# Fitting a nanobody to ribosomal protein L9

How can a binder grip a surface that mixes long, charged side chains with small nonpolar ones and exposed backbone? Charged groups give up water only reluctantly, and small residues offer little area to bury. This is the problem posed by a largely helical site on 50S ribosomal protein L9 from Bacilli.

The target sequence, possibly one domain of the protein: MAKAERLKATLEAVTVELKAKVGADGRVFGSVSSKQVVQGLEKQAGIKIDKRKMTMDPIRSLGVTKVPVKLHHDVEAIFNVHVSEEK

The starting nanobody: DVQLVESGGGLVQPGGSLRLSCAASGDTISDAAVGWYRQAPGKQRELVATILFDDTLYYADSVKGRFTISRDNAKNTVYLQMNSLRPEDTAVYYCNAIVVRSGGGVDNYWGQGTLVTVSS

Backbone model:
């Protein structure tokens, strides 16, 4: 419990930065997957989470998406994923 | 509030060693998640190593086996021991601390950086 609450607080201070190509309509070409989010979180902040504990649809737009993740029984974190245009 | 001051950077030859220090003042960082990041000119800032509040460690693949992060709570300081330095390790190194306050707030602190130059 105490470790999970501290991990929640740590995770909620993190924004995962991802890049995606956009189509002519300004939408993300393809999508940003939960696998990319988990890998980005580990590479950028050193925090490993179980993809199966995240709740997200594939991200299809630029901007910030809030991603819930269950860290422990009764402990859920919501962290930020920022998708910006790949140059 | 917490202030982070990095020190220990400098010019070193390839294969050499440096130890960086991140000294905190204003409050303890013993409960904090602390990370070392680096940014080389023209590149994005990248994570080098972290030590979480439970001493769980993470290292970027590029530094595994060469760098060691450690914490000395008595001195309110986190260290990065850098061995077998290479020119590609040249960067400004930043310390980051994520601190959970008793009132439920979360504060994210950055130091101002210390330059490491690895060149023959």

All structures and binding changes described here are a computational model's predictions, not observations. Numbering runs sequentially along each chain and follows no antibody scheme. Mutations are always in the binder, whose three binding loops are CDR1, CDR2 and CDR3. Each variant is built on and compared with the reference, the best design up to that point.

## CDR1 and CDR2

What does T28S do in CDR1?

Prediction: The ranking is essentially unchanged, and the reference stays. Neither threonine nor serine keeps a steady contact with the target, so the lost methyl group has no evident role in the interface.

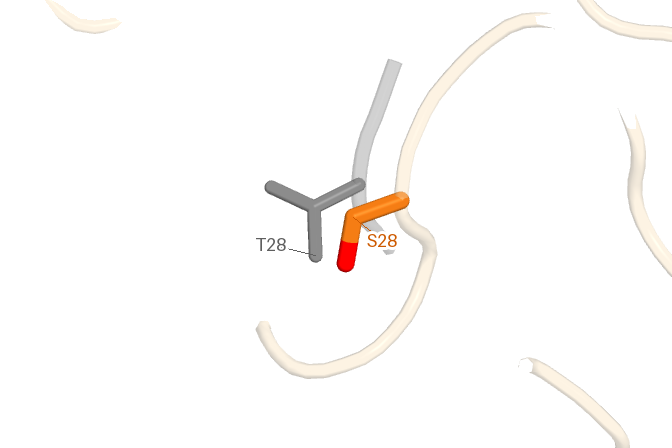
T28S is shown with no target residue near enough to draw; close-ups color the old side chain gray, the new one orange and target residues blue. Here and below, any dashes link polar atoms that lie close in one sampled model; the text follows the consensus of the predictions, so the two can differ.

How does Y58F fare in CDR2?

Prediction: It ranks level with the reference and is not kept. Both rings rest against the target's E42 and G46, which suggests that the tyrosine hydroxyl adds little. Glycine has no side chain, so a flat ring can lie close to its backbone.

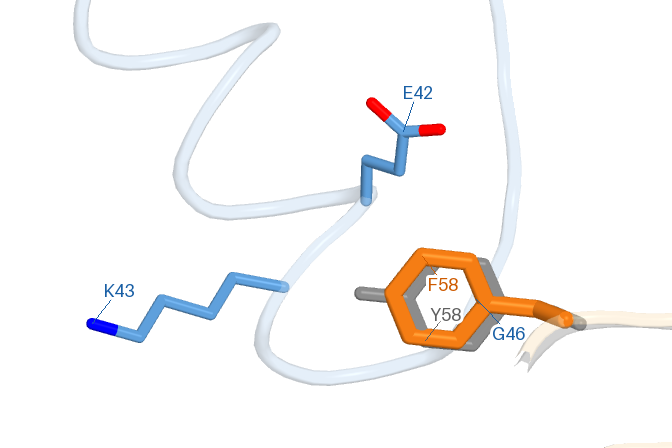
Y58F is shown with target residues E42, K43 and G46.

What follows from F53I, also in CDR2?

Prediction: The variant ranks far worse and is discarded. F53 lies against the target's K3, R6 and L7, whereas the isoleucine variant cannot be placed reliably on the target. Hydrophobicity alone seems insufficient: a broad ring can cover leucine and the carbon stems of lysine and arginine in a way a branched chain may not.

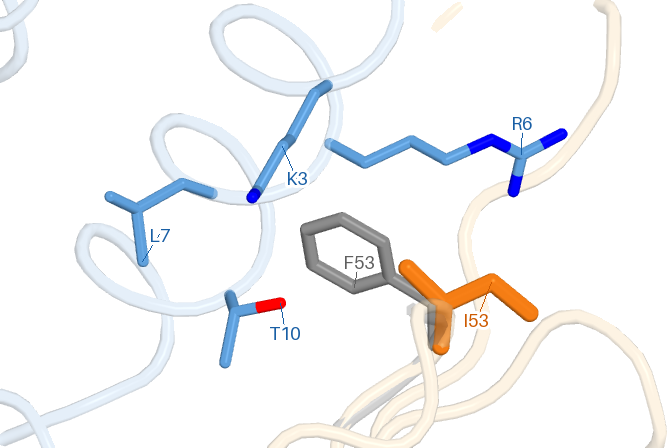
F53I is shown with target residues K3, R6, L7 and T10.

What about A33G in CDR1 together with F53L?

Prediction: The calculation strongly disfavors the pair, so the reference stands. A33 only grazes the target's T10, F53 covers K3, R6 and L7, and no trustworthy complex emerges once both change. Losing the ring is a plausible cause, given F53I, but glycine could also loosen CDR1.

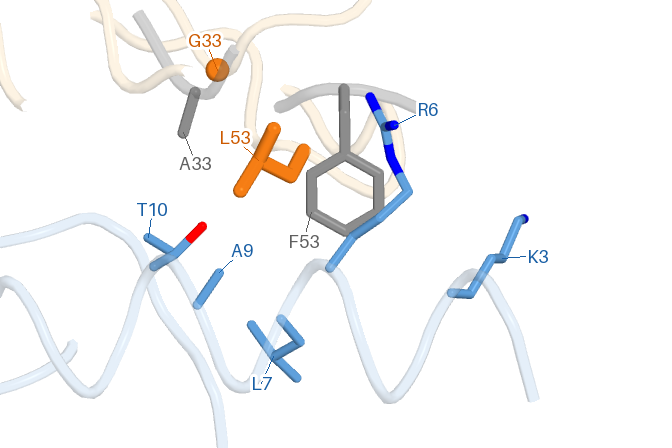
F53L and A33G are shown with target residues K3, R6, L7, A9 and T10.

## Around the target's first helix

How does the design respond to I98G in CDR3?

Prediction: It ranks much worse, and I98 is retained. Isoleucine sits against the target's T10 and A13; with glycine, the binding pose becomes uncertain. Removing the side chain probably leaves a gap over these small residues and makes the loop more flexible.

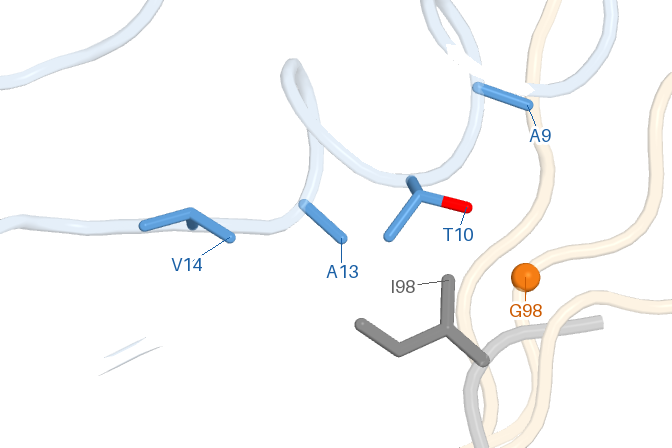
I98G is shown with target residues A9, T10, A13 and V14.

What is the effect of A33T?

Prediction: Predicted affinity is much higher, and this variant becomes the reference. Where alanine only brushes the target's T10, threonine settles against it. The slightly larger side chain may fill spare room, and it also brings a hydroxyl to a partly polar neighbor.

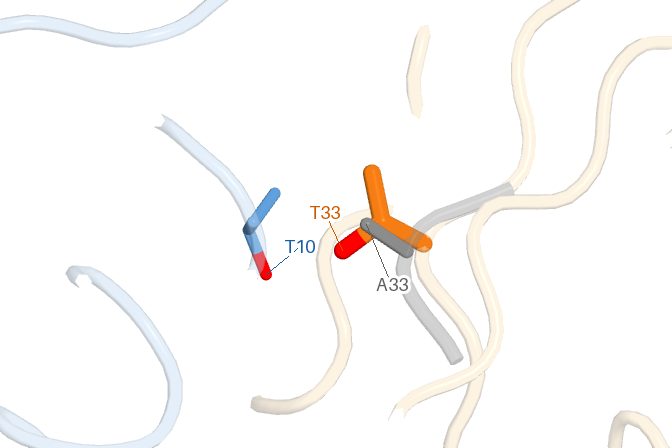
A33T is shown with target residue T10.

What happens with T50A in CDR2 and N108K in CDR3?

Prediction: The pair ranks better, and both mutations carry forward. A50 gives up threonine's marginal contact with the target's A45 and G46. K108 forms a hydrogen bond to the backbone of target A13, which asparagine hardly reaches, while binder I98 loses its packing on A13. Lysine's length may let it reach a carbonyl near the helix end, but neither mutation is tested alone, so the gain belongs to the pair.

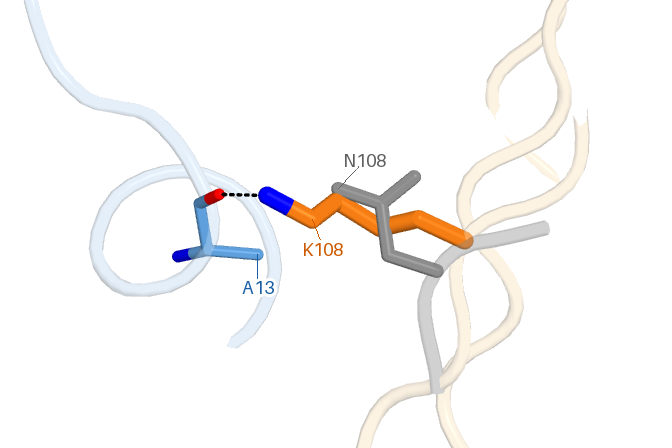
N108K is shown with target residue A13.

Does S102R in CDR3 alter the picture?

Prediction: The calculation has no clear preference, and serine stays. S102 has no lasting target contact, and arginine merely skims the target's M1. The added charge probably remains mostly in water.

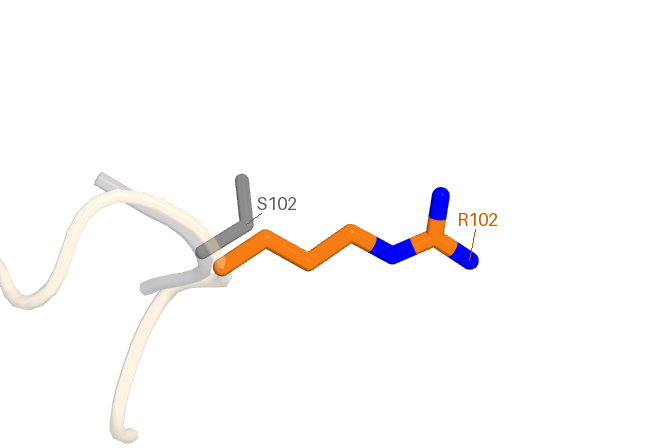
S102R is shown with no target residue close enough to draw.

## CDR2 with CDR3

What comes of combining F53T with V100N?

Prediction: This variant ranks far below the reference and is dropped. In the reference, F53 covers the target's K3, R6 and L7, and V100 in CDR3 meets A9. With polar residues at both positions, the model finds no dependable pose. The result fits the earlier losses of the ring at 53, so it says little about V100N itself.

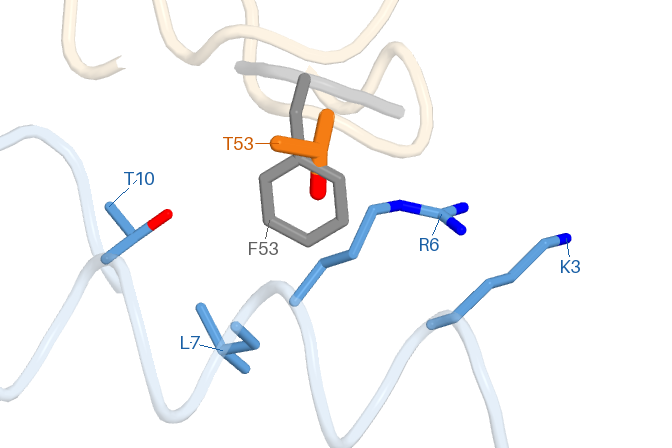
F53T is shown with target residues K3, R6, L7 and T10.

And F53Y on its own?

Prediction: It ranks worse, so phenylalanine remains. Tyrosine still lies against the target's R6 and L7 but no longer against K3, and new packing of binder K108 on target A13 does not make up the difference. The hydroxyl may shift the ring or be awkward to bury here.

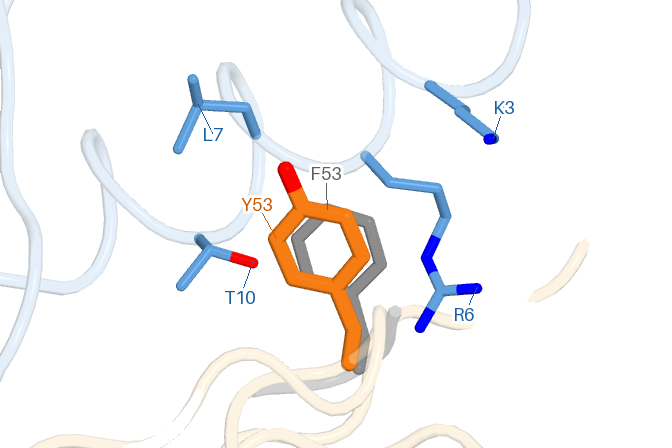
F53Y is shown with target residues K3, R6, L7 and T10.

Where does Y58Q leave the design?

Prediction: Predicted affinity is far lower, and the mutation is rejected. Glutamine keeps contact with the target's G46 but trades E42 for K48, while binder K108 again gains packing on target A13. Since phenylalanine is tolerated at 58, the likely loss is the broad, rigid ring face, which a flexible amide side chain cannot supply.

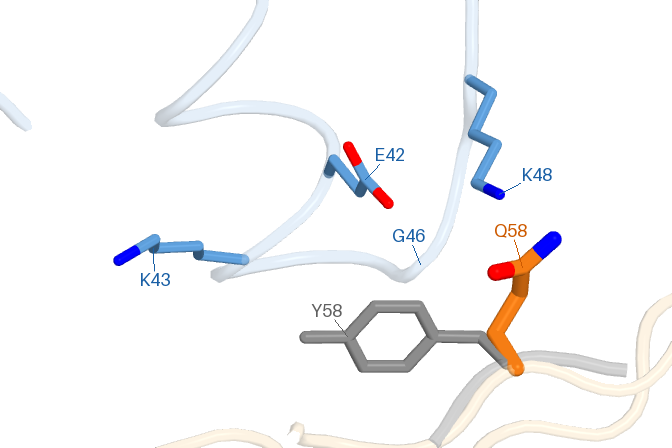
Y58Q is shown with target residues E42, K43, G46 and K48.

How do L52Y in CDR2 and V106K in CDR3 fare together?

Prediction: They are heavily disfavored by the calculation, and neither is kept. L52 lightly touches the target's G46, and V106 rests on A9 and A13; the variant has no convincing pose. A bulky ring could crowd the first spot, or a charge could sit poorly over the alanines, and this pair cannot tell the two apart.

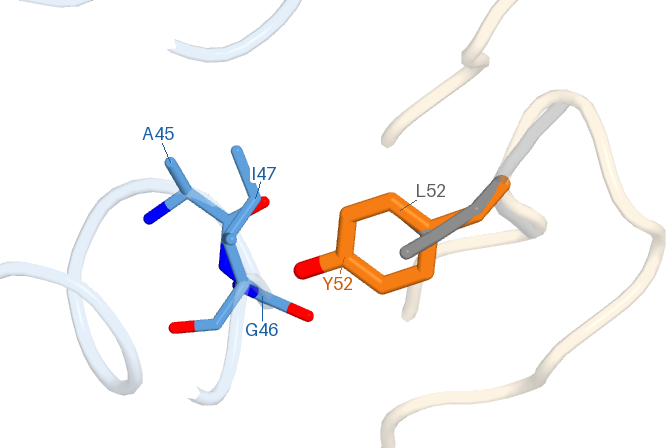
L52Y, with the variant laid onto the earlier design's pose, is shown with target residues A45, G46 and I47.

## Across the three loops

What does V106S do by itself?

Prediction: It ranks better and becomes the reference. Valine lies against the target's A9 and A13. Serine keeps the A9 contact and adds a hydrogen bond to that residue's backbone, while binder I98 regains its packing on A13. A small hydroxyl side chain seems well suited to getting close to the helix, and may also leave I98 more room.

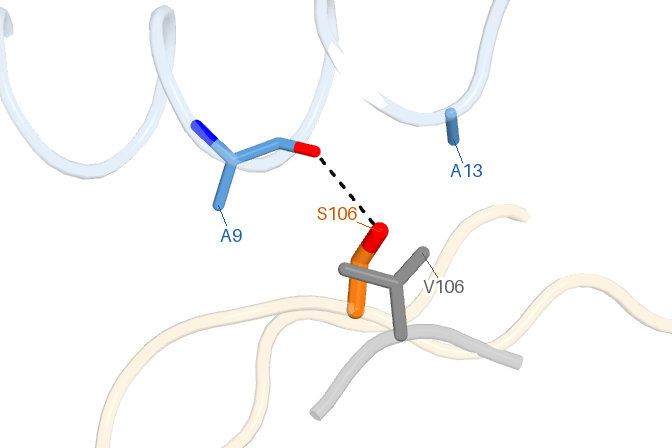
V106S is shown with target residues A9 and A13.

What if T33S is paired with Y58F?

Prediction: The ranking hardly moves, and the reference is unchanged. S33 has only a faint contact with the target's T10, while F58 meets K43 as well as E42 and G46. The two effects may offset each other, or the hydroxyl shared by serine and threonine may matter at 33. Packing alone therefore does not securely explain the earlier gain from A33T.

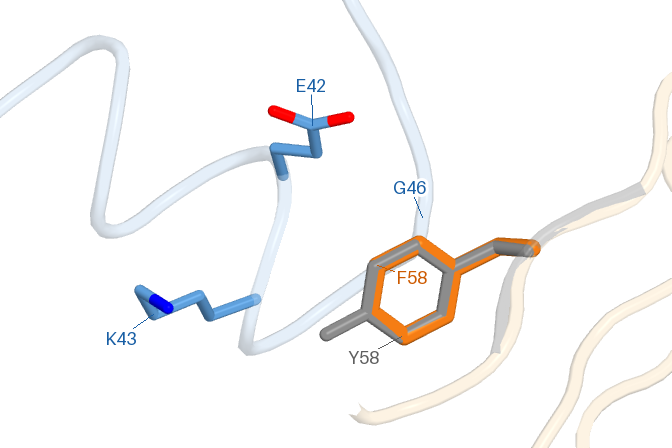
Y58F is shown with target residues E42, K43 and G46.

How does I98Y compare?

Prediction: Predicted affinity is lower, so isoleucine stays. Tyrosine keeps the contacts with the target's T10 and A13 and extends to V14, but binder K108 loses its hydrogen bond to the A13 backbone. The ring may crowd the lysine, gaining surface at the expense of a neighbor's interaction.

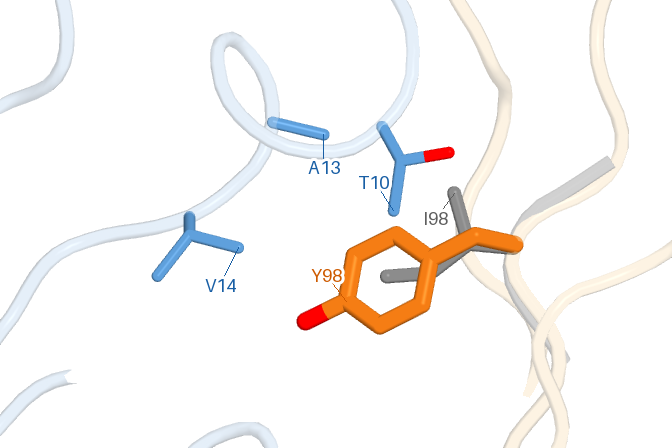
I98Y is shown with target residues T10, A13 and V14.

What results from D31Y in CDR1 with F53W?

Prediction: The combination ranks worse and is set aside. In the reference, D31 packs against the target's R6 and holds it through a salt bridge and a backbone hydrogen bond; tyrosine scarcely meets it. W53 adds target T10 to K3, R6 and L7, but binder D54 loses its packing on K3. Giving up the charge pair is a plausible cost, although tryptophan's bulk may contribute too.

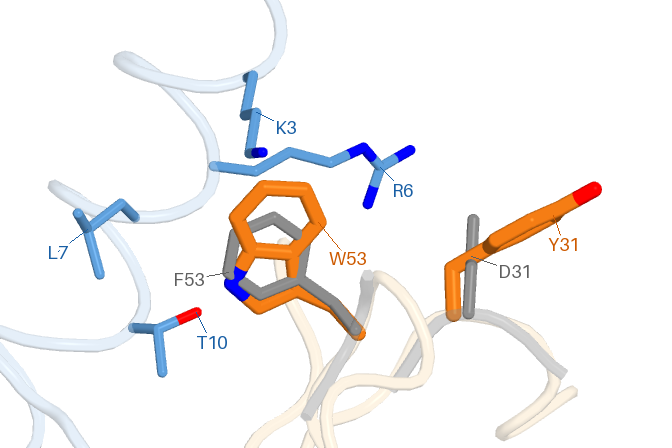
F53W and D31Y are shown with target residues K3, R6, L7 and T10.

What about Y58F alongside I98F?

Prediction: The calculation disfavors this variant, leaving the reference in place. F58 preserves the contacts with the target's E42 and G46. F98 reaches V14 in addition to T10 and A13, and binder K108 again loses its bond to the A13 backbone. Y58F alone is neutral in the starting design and I98Y shows the same pattern, so the ring at 98 is the likelier cause.

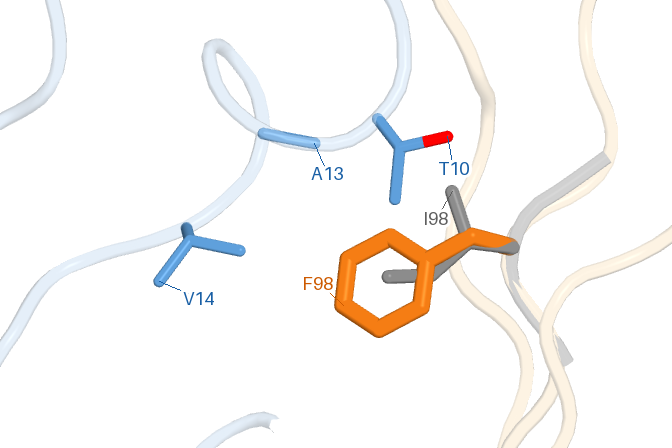
I98F is shown with target residues T10, A13 and V14.

What does Y58D bring?

Prediction: It ranks far worse and is not adopted. Tyrosine's contacts with the target's E42 and G46 give way to a complex that the model cannot settle. Aspartate lacks the ring, as glutamine does, and its negative charge may additionally repel E42.

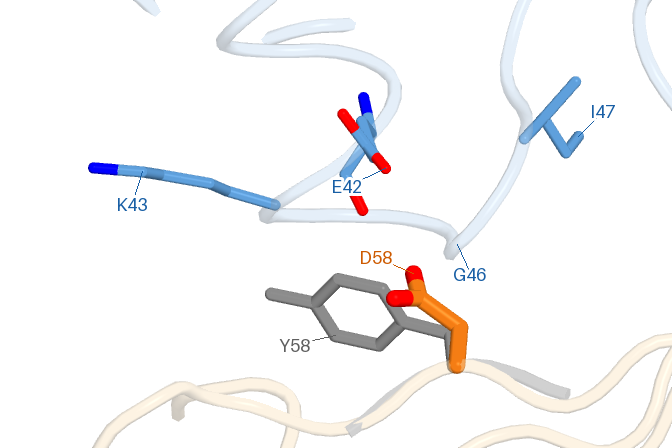
Y58D, with the variant laid onto the earlier design's pose, is shown with target residues E42, K43, G46 and I47.

How does the design take L52P with G105M in CDR3?

Prediction: Predicted affinity is much lower, and the reference holds. Proline loses leucine's light touch on the target's G46 and I47, while position 105 only grazes target A9 as either glycine or methionine. These small contact changes do not explain so large a drop. Loop shape might, since adding proline and removing glycine both restrict the backbone.

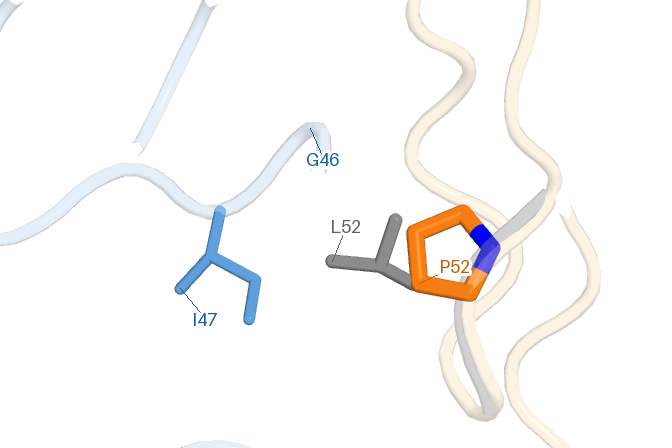
L52P is shown with target residues G46 and I47.

## What this target wants from a binder

The best design overall carries A33T, T50A, V106S and N108K. It ranks far better than the start, and its predicted interface is a confident one.

The final sequence: DVQLVESGGGLVQPGGSLRLSCAASGDTISDATVGWYRQAPGKQRELVAAILFDDTLYYADSVKGRFTISRDNAKNTVYLQMNSLRPEDTAVYYCNAIVVRSGGGSDKYWGQGTLVTVSS

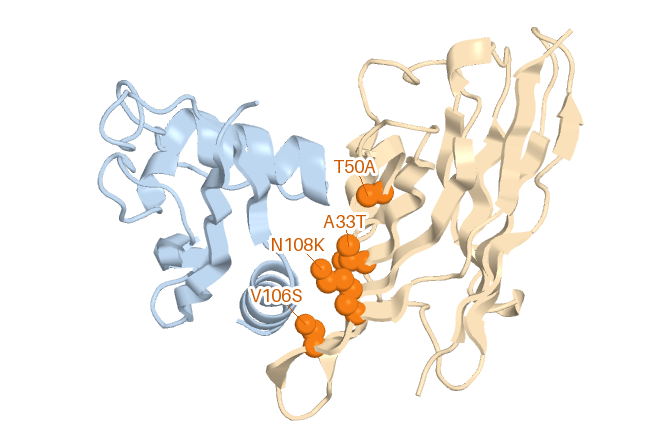
The final complex is shown with the target pale blue, the binder pale orange and the side chains that differ from the start as orange spheres.

The predictions favor rings at binder positions 53 and 58. Phenylalanine is the best residue tried at 53, over the target's K3, R6 and L7. Either tyrosine or phenylalanine serves at 58, over E42 and G46. Beside F53, the binder's D31 and D54 form salt bridges with target R6 and K3, although neither aspartate is tested alone.

Along the target's A9, T10 and A13, the calculation favors modest side chains and hydrogen bonds to the backbone. The binder offers threonine, or possibly serine, at 33, isoleucine at 98, valine at 100 and serine at 106. K108, favored together with A50, reaches the backbone of target A13. In the binder's framework, Y37 bonds to the backbone of target Q44 and L47 rests on K43, Q44 and A45; neither is varied.

The predictions argue against replacing F53, putting glutamine or aspartate at 58, and placing glycine or a ring at 98. Position 52 calls for caution, though it only changes alongside other mutations, while the mutations at 28 and 102 make little difference. On this site, touching more of the target does not ensure higher predicted affinity, especially when a larger side chain costs a neighbor its hydrogen bond.